Scientist: The target is a bacterial DUF3368 domain-containing protein: MPESGSAYYFDTVTLSNFALSGRLDLVIARYGRCANVTSQVLDEVADEIVAGYSRLREVEKAVANGEFGDAGSFNSDERDTYRGLLRALSPGEASCITLALTRGGVVVTDDRAARNCCFDYNIDVTGTVGILKACVLDGTLSGQEADEVLKSMTAAGYRSPVRGISAIVR

The starting binder is a nanobody: EVQLVESGGGLVQPGGSLRLSCAASGGDSNLNYVGWFRQAPGKEREFVAAILTLIDVTAYADSVKGRFTISADNSKNTAYLQMNSLKPEDTAVYYCAKRKSSNGFDWGQGTLVTVSS

Here is the predicted structure of the unmutated complex.
Amino acid sequence: MPESGSAYYFDTVTLSNFALSGRLDLVIARYGRCANVTSQVLDEVADEIVAGYSRLREVEKAVANGEFGDAGSFNSDERDTYRGLLRALSPGEASCITLALTRGGVVVTDDRAARNCCFDYNIDVTGTVGILKACVLDGTLSGQEADEVLKSMTAAGYRSPVRGISAIVR
Amino acid sequence: EVQLVESGGGLVQPGGSLRLSCAASGGDSNLNYVGWFRQAPGKEREFVAAILTLIDVTAYADSVKGRFTISADNSKNTAYLQMNSLKPEDTAVYYCAKRKSSNGFDWGQGTLVTVSS
């Protein structure tokens, strides 16, 4: 069984980039139940839906349909760690890093502070561009298709660090 | 390769105190995230305490809160567990661990703590 892979803890912004571009399917297909959406990230998604980002209901539907893994509730040491991380990070980011610290796995975030925290604590990290690049490298998307997805994300508000995915995979 | 060496275990009467040390050396020996775990005979390894040293955040298992204190001295690459008001149920082999990567921990060899009259 090749399923010894790590858990992936997606922050709100990364999930939003995929959902608002209409490509949440890429996350579900690539990671399945290895992708985890914490209750804190779900709360942030709900806040964004109330703020007008109605397409994010696709995230709520995917969770309700069991398309993501269930990390469950924090135990007491995780709660203490989470509270400490809230001093510098959003609830969604703090929850992802808490679980990665205690349970292992990869944090999926584009936020600089969250990524620096991961580096400081030896947590593997990826993000929006990293996932799109991986989709090209494994043949799920052509370079052109990944560039189109990225363009849809930037049209929806994502501030991409790169002009195109095809340019960074050659 | 990082090495973790625990010390300070021993035999102590109920109500007594012990201070455990965990010295890290070699490789990536930073103690940015370090924890203590314990395993009693016939039981699974359980969490005791952890510290995120860069922001001085501590976490404790409910069974040890108020009695145990974790600390670290990054200048010495050493973590400590001060154990007060020890009870027979604290008897276990105590292990320190540091975050190796997303895939796990580096572990020490363990130090035995026996609490018995």

Numbering runs sequentially along each chain, without an antibody scheme. Where do they meet?

Colleague: The site spans helical target residues, including D77, D80, G84, L101 and Y121, and loops around G105 and N122. The binder's CDR1 and CDR2 rest on the helices, CDR3 reaches the loops, and framework K65 forms a salt bridge with target D80. All structures and binding outcomes here are computed, not measured.

Scientist: Consider D56P in CDR2. Does it raise, lower or preserve binding?

Colleague: It raises predicted binding and becomes the running best. Binder D56 has no steady contact, whereas P56 makes a backbone hydrogen bond to target R87. Binder L54 and S102 gain backbone hydrogen bonds to target Y121 and N122, respectively, and binder I55 settles against target L85, although binder L52 leaves target T81. Proline restricts the backbone, so it may hold CDR2 in a shape that suits the helices.

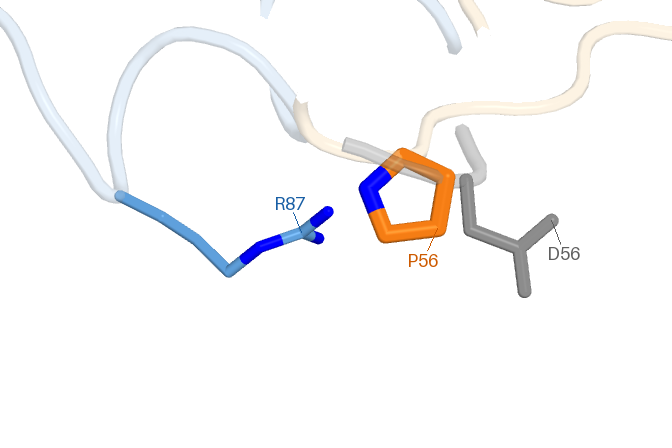
D56P beside target R87, with the old side chain gray, the new one orange and the target blue. The close-ups each come from a single predicted structure, whose polar contacts are dashed; the text goes by what most predictions agree on, which may be fewer bonds.

Scientist: What's the binding verdict on I55L+F105Y?

Colleague: Favorable: stronger predicted binding, and both replacements carry forward. In CDR2, I55 rests against target L85 and Y121, while L55 only grazes them and R87. In CDR3, F105 brushes target L101, while Y105, with its added hydroxyl, hydrogen-bonds to that residue's backbone. Binder R99 gains a bond to the backbone of target A100, and binder S102 loses some loop contacts. Neither replacement can take the credit alone.

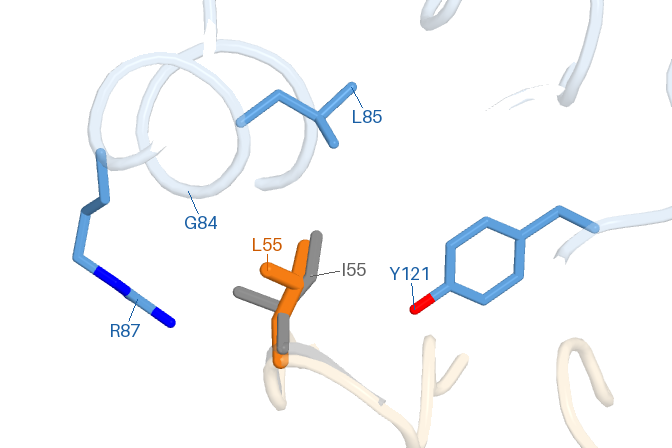
I55L with target G84, L85, R87 and Y121.

Scientist: After V57I+K100R, does the binder attach better?

Colleague: No, it is predicted to attach about as before, so the running best stays. In CDR2, V57 lies against target G84, and the larger isoleucine also reaches L85. In CDR3, arginine keeps lysine's positive charge and its faint contact with target N122. Binder N103 gains a hydrogen bond to target S6, but the additions bring no net benefit.

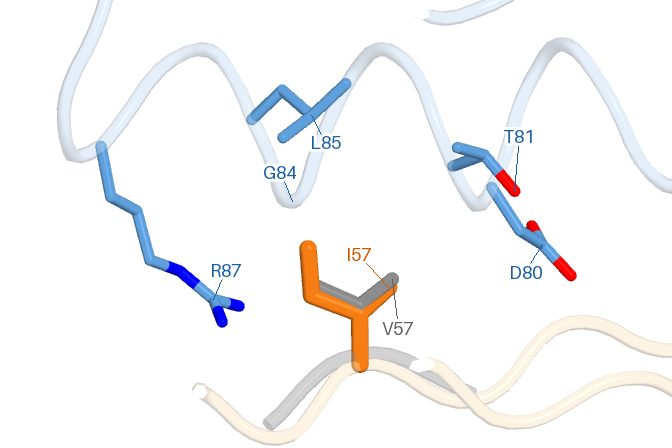
V57I with target D80, T81, G84, L85 and R87.

Scientist: Consider L55V. Does binding rise, fall or hold?

Colleague: It falls in the prediction, so L55 stays. Leucine lightly touches target L85, R87 and Y121, while valine concentrates on Y121, with packing and a backbone hydrogen bond. Those contacts don't explain the loss, though a shorter side chain branched near the backbone may suit this loop less well.

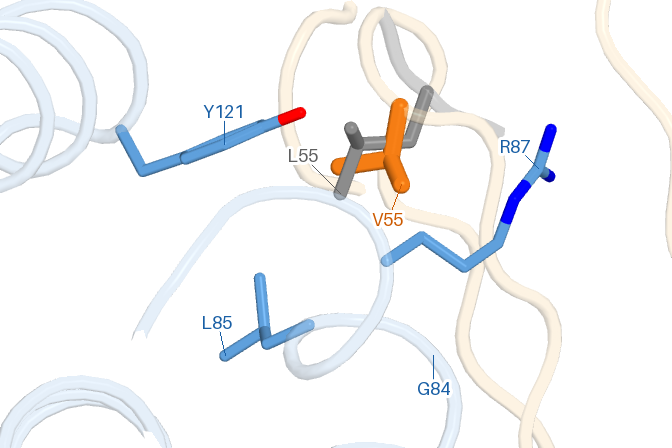
L55V with target G84, L85, R87 and Y121.

Scientist: What's the verdict on G104D in the binder's CDR3?

Colleague: Favorable: stronger modelled binding, making this the running best. Neither glycine nor aspartate has a steady target contact here. Elsewhere, binder S102 gains packing against target G104 and a hydrogen bond to the backbone of target G105. Binder K65 gains a bond to target S76, while binder R99 loses its bond to target A100. The benefit seems indirect, perhaps because replacing a flexible glycine steadies CDR3.

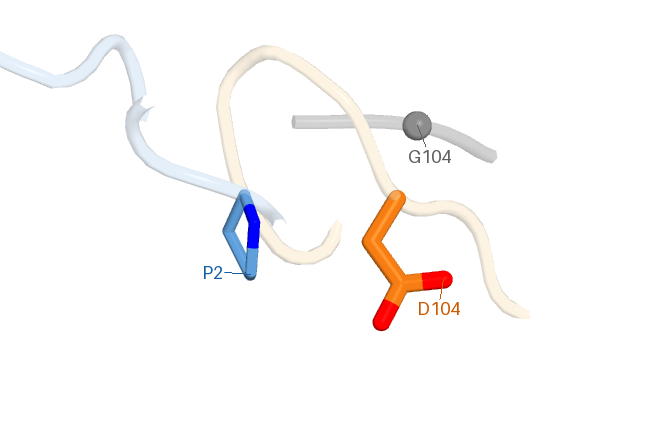
Binder G104D with target P2.

Scientist: Does the binder attach better after V57I alone?

Colleague: No, it is predicted to attach far less well, and V57 stays. Isoleucine again adds target L85 to the G84 contact. Binder R99 and S102 gain hydrogen bonds, but S102 stops resting on target G104 and G105, and binder K65 loses target S76. Extra bulk against the helix may shift the binder. The earlier neutral step includes K100R and lacks G104D, so that cost apparently depends on context.

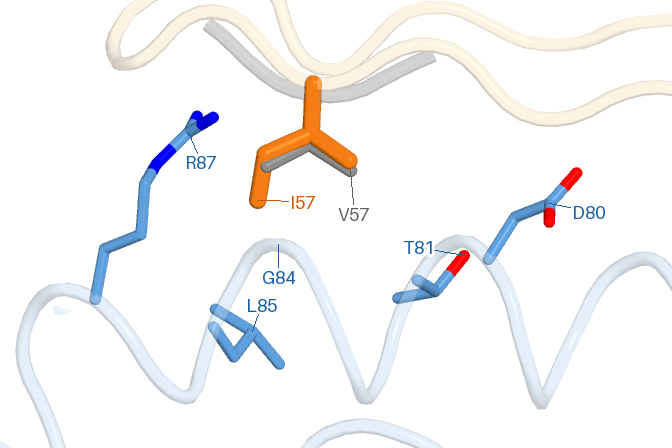
V57I beside target G84, L85 and their neighbors.

Scientist: Consider L55I+T58A, both in CDR2. Does it raise, lower or preserve binding?

Colleague: It lowers predicted binding sharply, and neither replacement is kept. The binder adopts a different pose. Its residue 55 trades light contacts with target L85, R87, A88 and Y121 for packing against R87. Binder T58 skims target D80, whereas A58 skims target Y121. Altered branching or the lost threonine hydroxyl could reshape the loop, but this step cannot separate them.

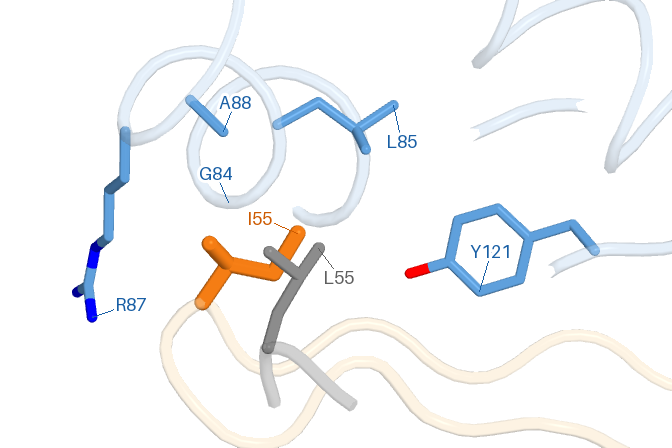
L55I with target G84, L85, R87, A88 and Y121.

Scientist: What's the binding verdict on N30S+V57I?

Colleague: Unfavorable: much weaker computed binding, leaving the running best unchanged. Residue 30 in CDR1 has no stable contact in either form. Binder I57 again reaches target L85 as well as G84. Binder R99 and Y105 gain hydrogen bonds to the target backbone, but R99 lets go of target N122, and binder K65 loses target S76. Since V57I alone also costs a great deal, it is the likely cause.

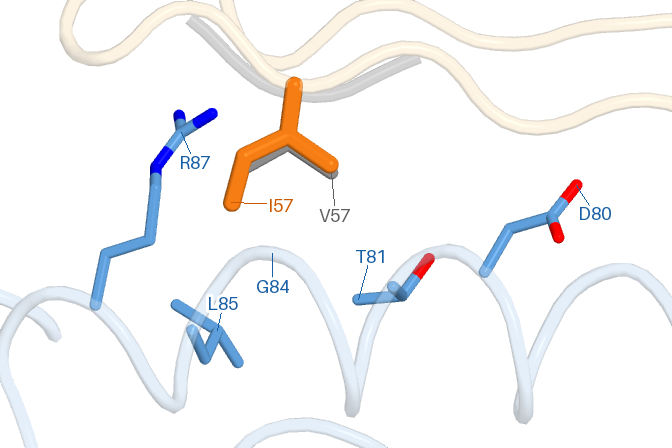
V57I with target D80, T81, G84, L85 and R87.

Scientist: Could you say whether the binder attaches better after S101R?

Colleague: No, it is expected to attach much less well, so S101 stays. This CDR3 serine just brushes target N122 and D124. Arginine presses against N122, but the neighboring binder S102 loses its packing against target G104 and G105 and its hydrogen bond to the G105 backbone. The long side chain may gain its own contact by displacing its neighbor.

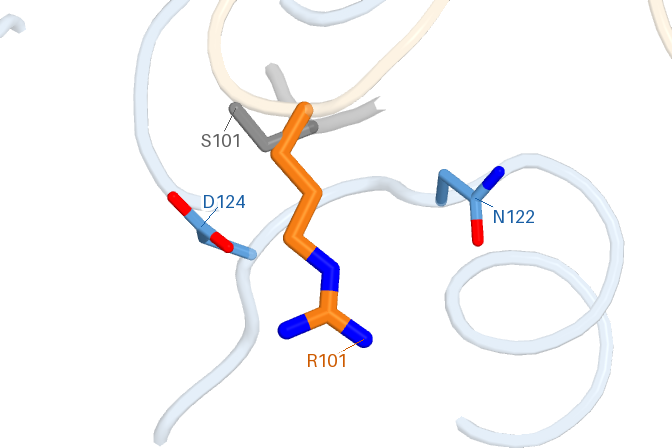
S101R with target N122 and D124.

Scientist: Consider V57L+K100Y. Is binding raised, lowered or preserved?

Colleague: Greatly lowered, by prediction, and the pair is dropped. In the running best, V57 sits against target G84 and K100 grazes target N122. The variant cannot be placed reliably, so its contacts are unknown. Leucine adds bulk by the helix and tyrosine replaces a flexible, charged chain with a ring. Either could matter.

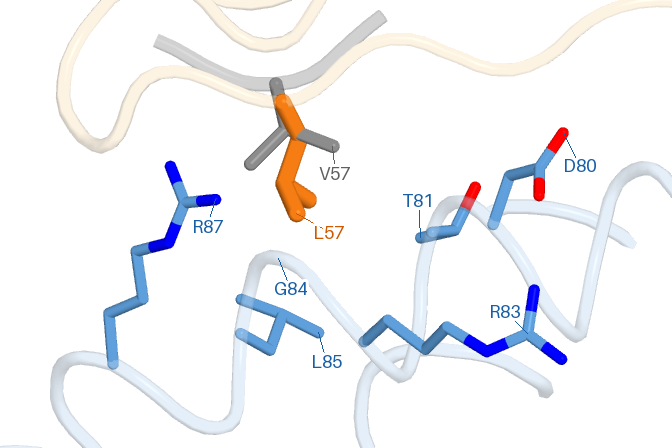
V57L with target D80, T81, R83, G84, L85 and R87.

Scientist: What's the verdict on L55K?

Colleague: Unfavorable: far weaker predicted binding, so leucine remains. It lightly touches target L85, R87, A88 and Y121, while the lysine variant has no dependable pose. A positive charge may be unwelcome on a largely nonpolar patch beside target R87.

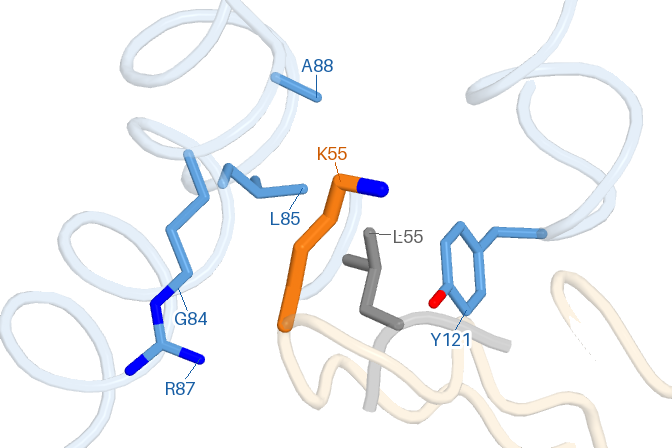
L55K with target G84, L85, R87, A88 and Y121.

Scientist: Does N30S alone make the binder attach better?

Colleague: No, predicted attachment is about as before, and N30 is retained. Neither polar side chain contacts the target steadily. This supports V57I as the source of the loss when the two are combined.

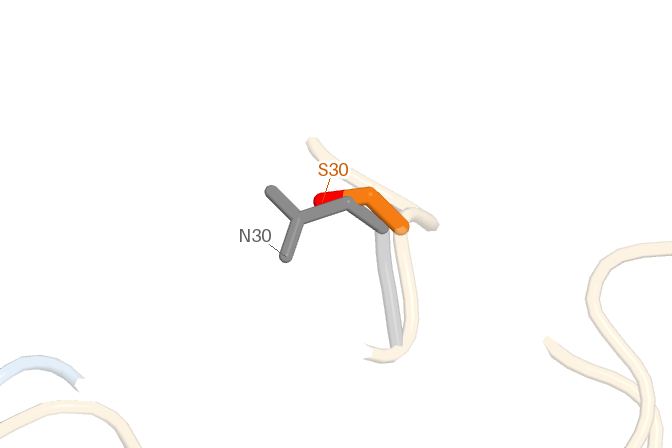
N30S, with no target residue close enough to draw.

Scientist: Consider L52Y in CDR2. Does it raise, lower or preserve binding?

Colleague: It lowers modelled binding greatly, so L52 stays. Leucine nestles against target L101 and Y121. Tyrosine lies against target D120 and Y121 and hydrogen-bonds to D120, but the L101 contact is gone and the pose changes. The larger, polar-tipped ring probably doesn't fit the space leucine fills.

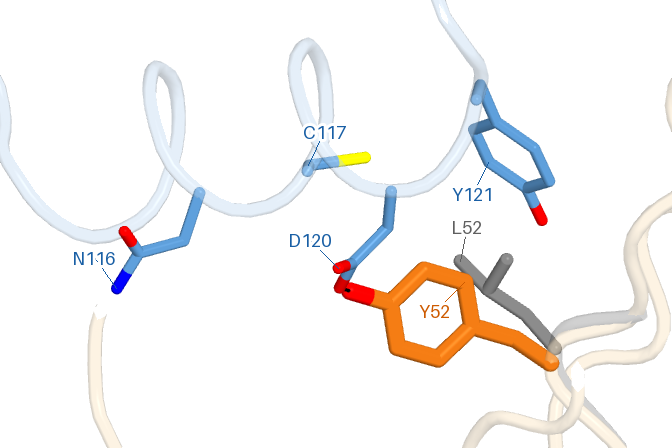
L52Y with target N116, C117, D120 and Y121, the old binder laid onto the new pose.

Scientist: What's the binding verdict on R99W in CDR3?

Colleague: Unfavorable: much weaker predicted binding, and it is not kept. Binder R99 lies along target L101 and N122, hydrogen-bonds to the L101 backbone, and uses its own backbone to bond with N122. Tryptophan yields no trustworthy pose. Its rigid rings presumably cannot reproduce arginine's flexible reach and hydrogen bonding.

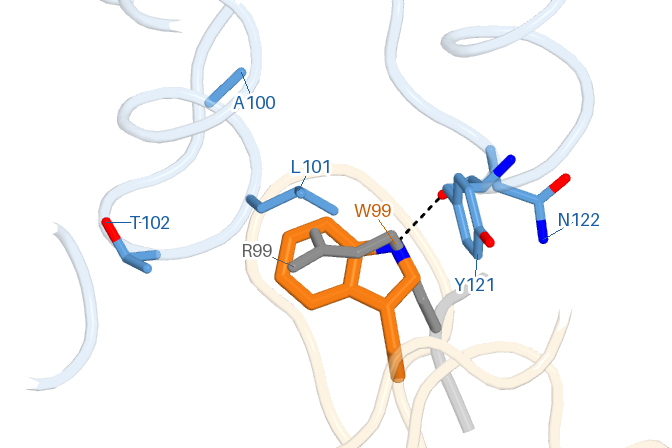
R99W with target A100, L101, T102, Y121 and N122.

Scientist: And after R99Y, does the binder attach better?

Colleague: No, it is predicted to attach far less well, so R99 stays. There is no reliable pose to compare with arginine's hold on target L101 and N122. Tyrosine can donate a hydrogen bond, but both aromatic results suggest that this spot suits a slender, positively charged donor able to reach backbone carbonyls.

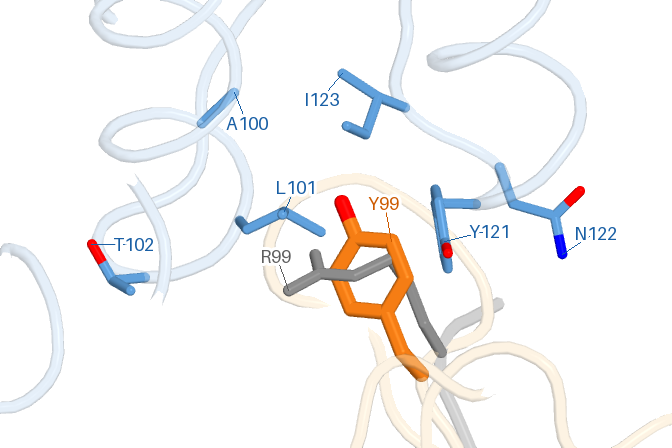
R99Y with target A100, L101, T102, Y121, N122 and I123.

Scientist: Which design is best overall?

Colleague: The one carrying I55L+D56P+G104D+F105Y. It has a confidently modelled interface and is predicted to bind far better than the start: EVQLVESGGGLVQPGGSLRLSCAASGGDSNLNYVGWFRQAPGKEREFVAAILTLLPVTAYADSVKGRFTISADNSKNTAYLQMNSLKPEDTAVYYCAKRKSSNDYDWGQGTLVTVSS

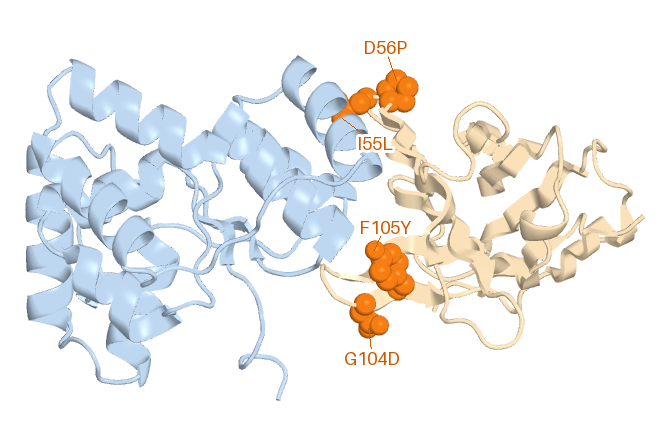
The final complex, with the target pale blue, the binder pale orange and side chains that differ from the start as orange spheres.

Scientist: What does this target want from a binder?

Colleague: The predictions favor a closely fitted, nonpolar CDR2 against the helices: L52 on target L101 and Y121, L54 on target D120 and Y121, and a compact V57 on target G84. They prefer proline at binder position 56, and leucine over valine or lysine at 55.

In CDR3, they favor arginine at 99 for target L101 and N122, and a small residue at 101, with S102 and N103 hydrogen-bonding to the target loops. Binder D104 helps without a steady contact. Binder Y105 is supported only together with L55, and its hydrogen bond does not persist in the final model. Binder N32, Y33, F47, A59, D62 and K65 complete the interface, though no step tests them.

The predictions argue against aromatic rings at binder positions 52 and 99, extra bulk at 57 in this design, and long, positive side chains at 55 and 101. A new local contact is often a poor trade when it changes the pose or loosens contacts elsewhere.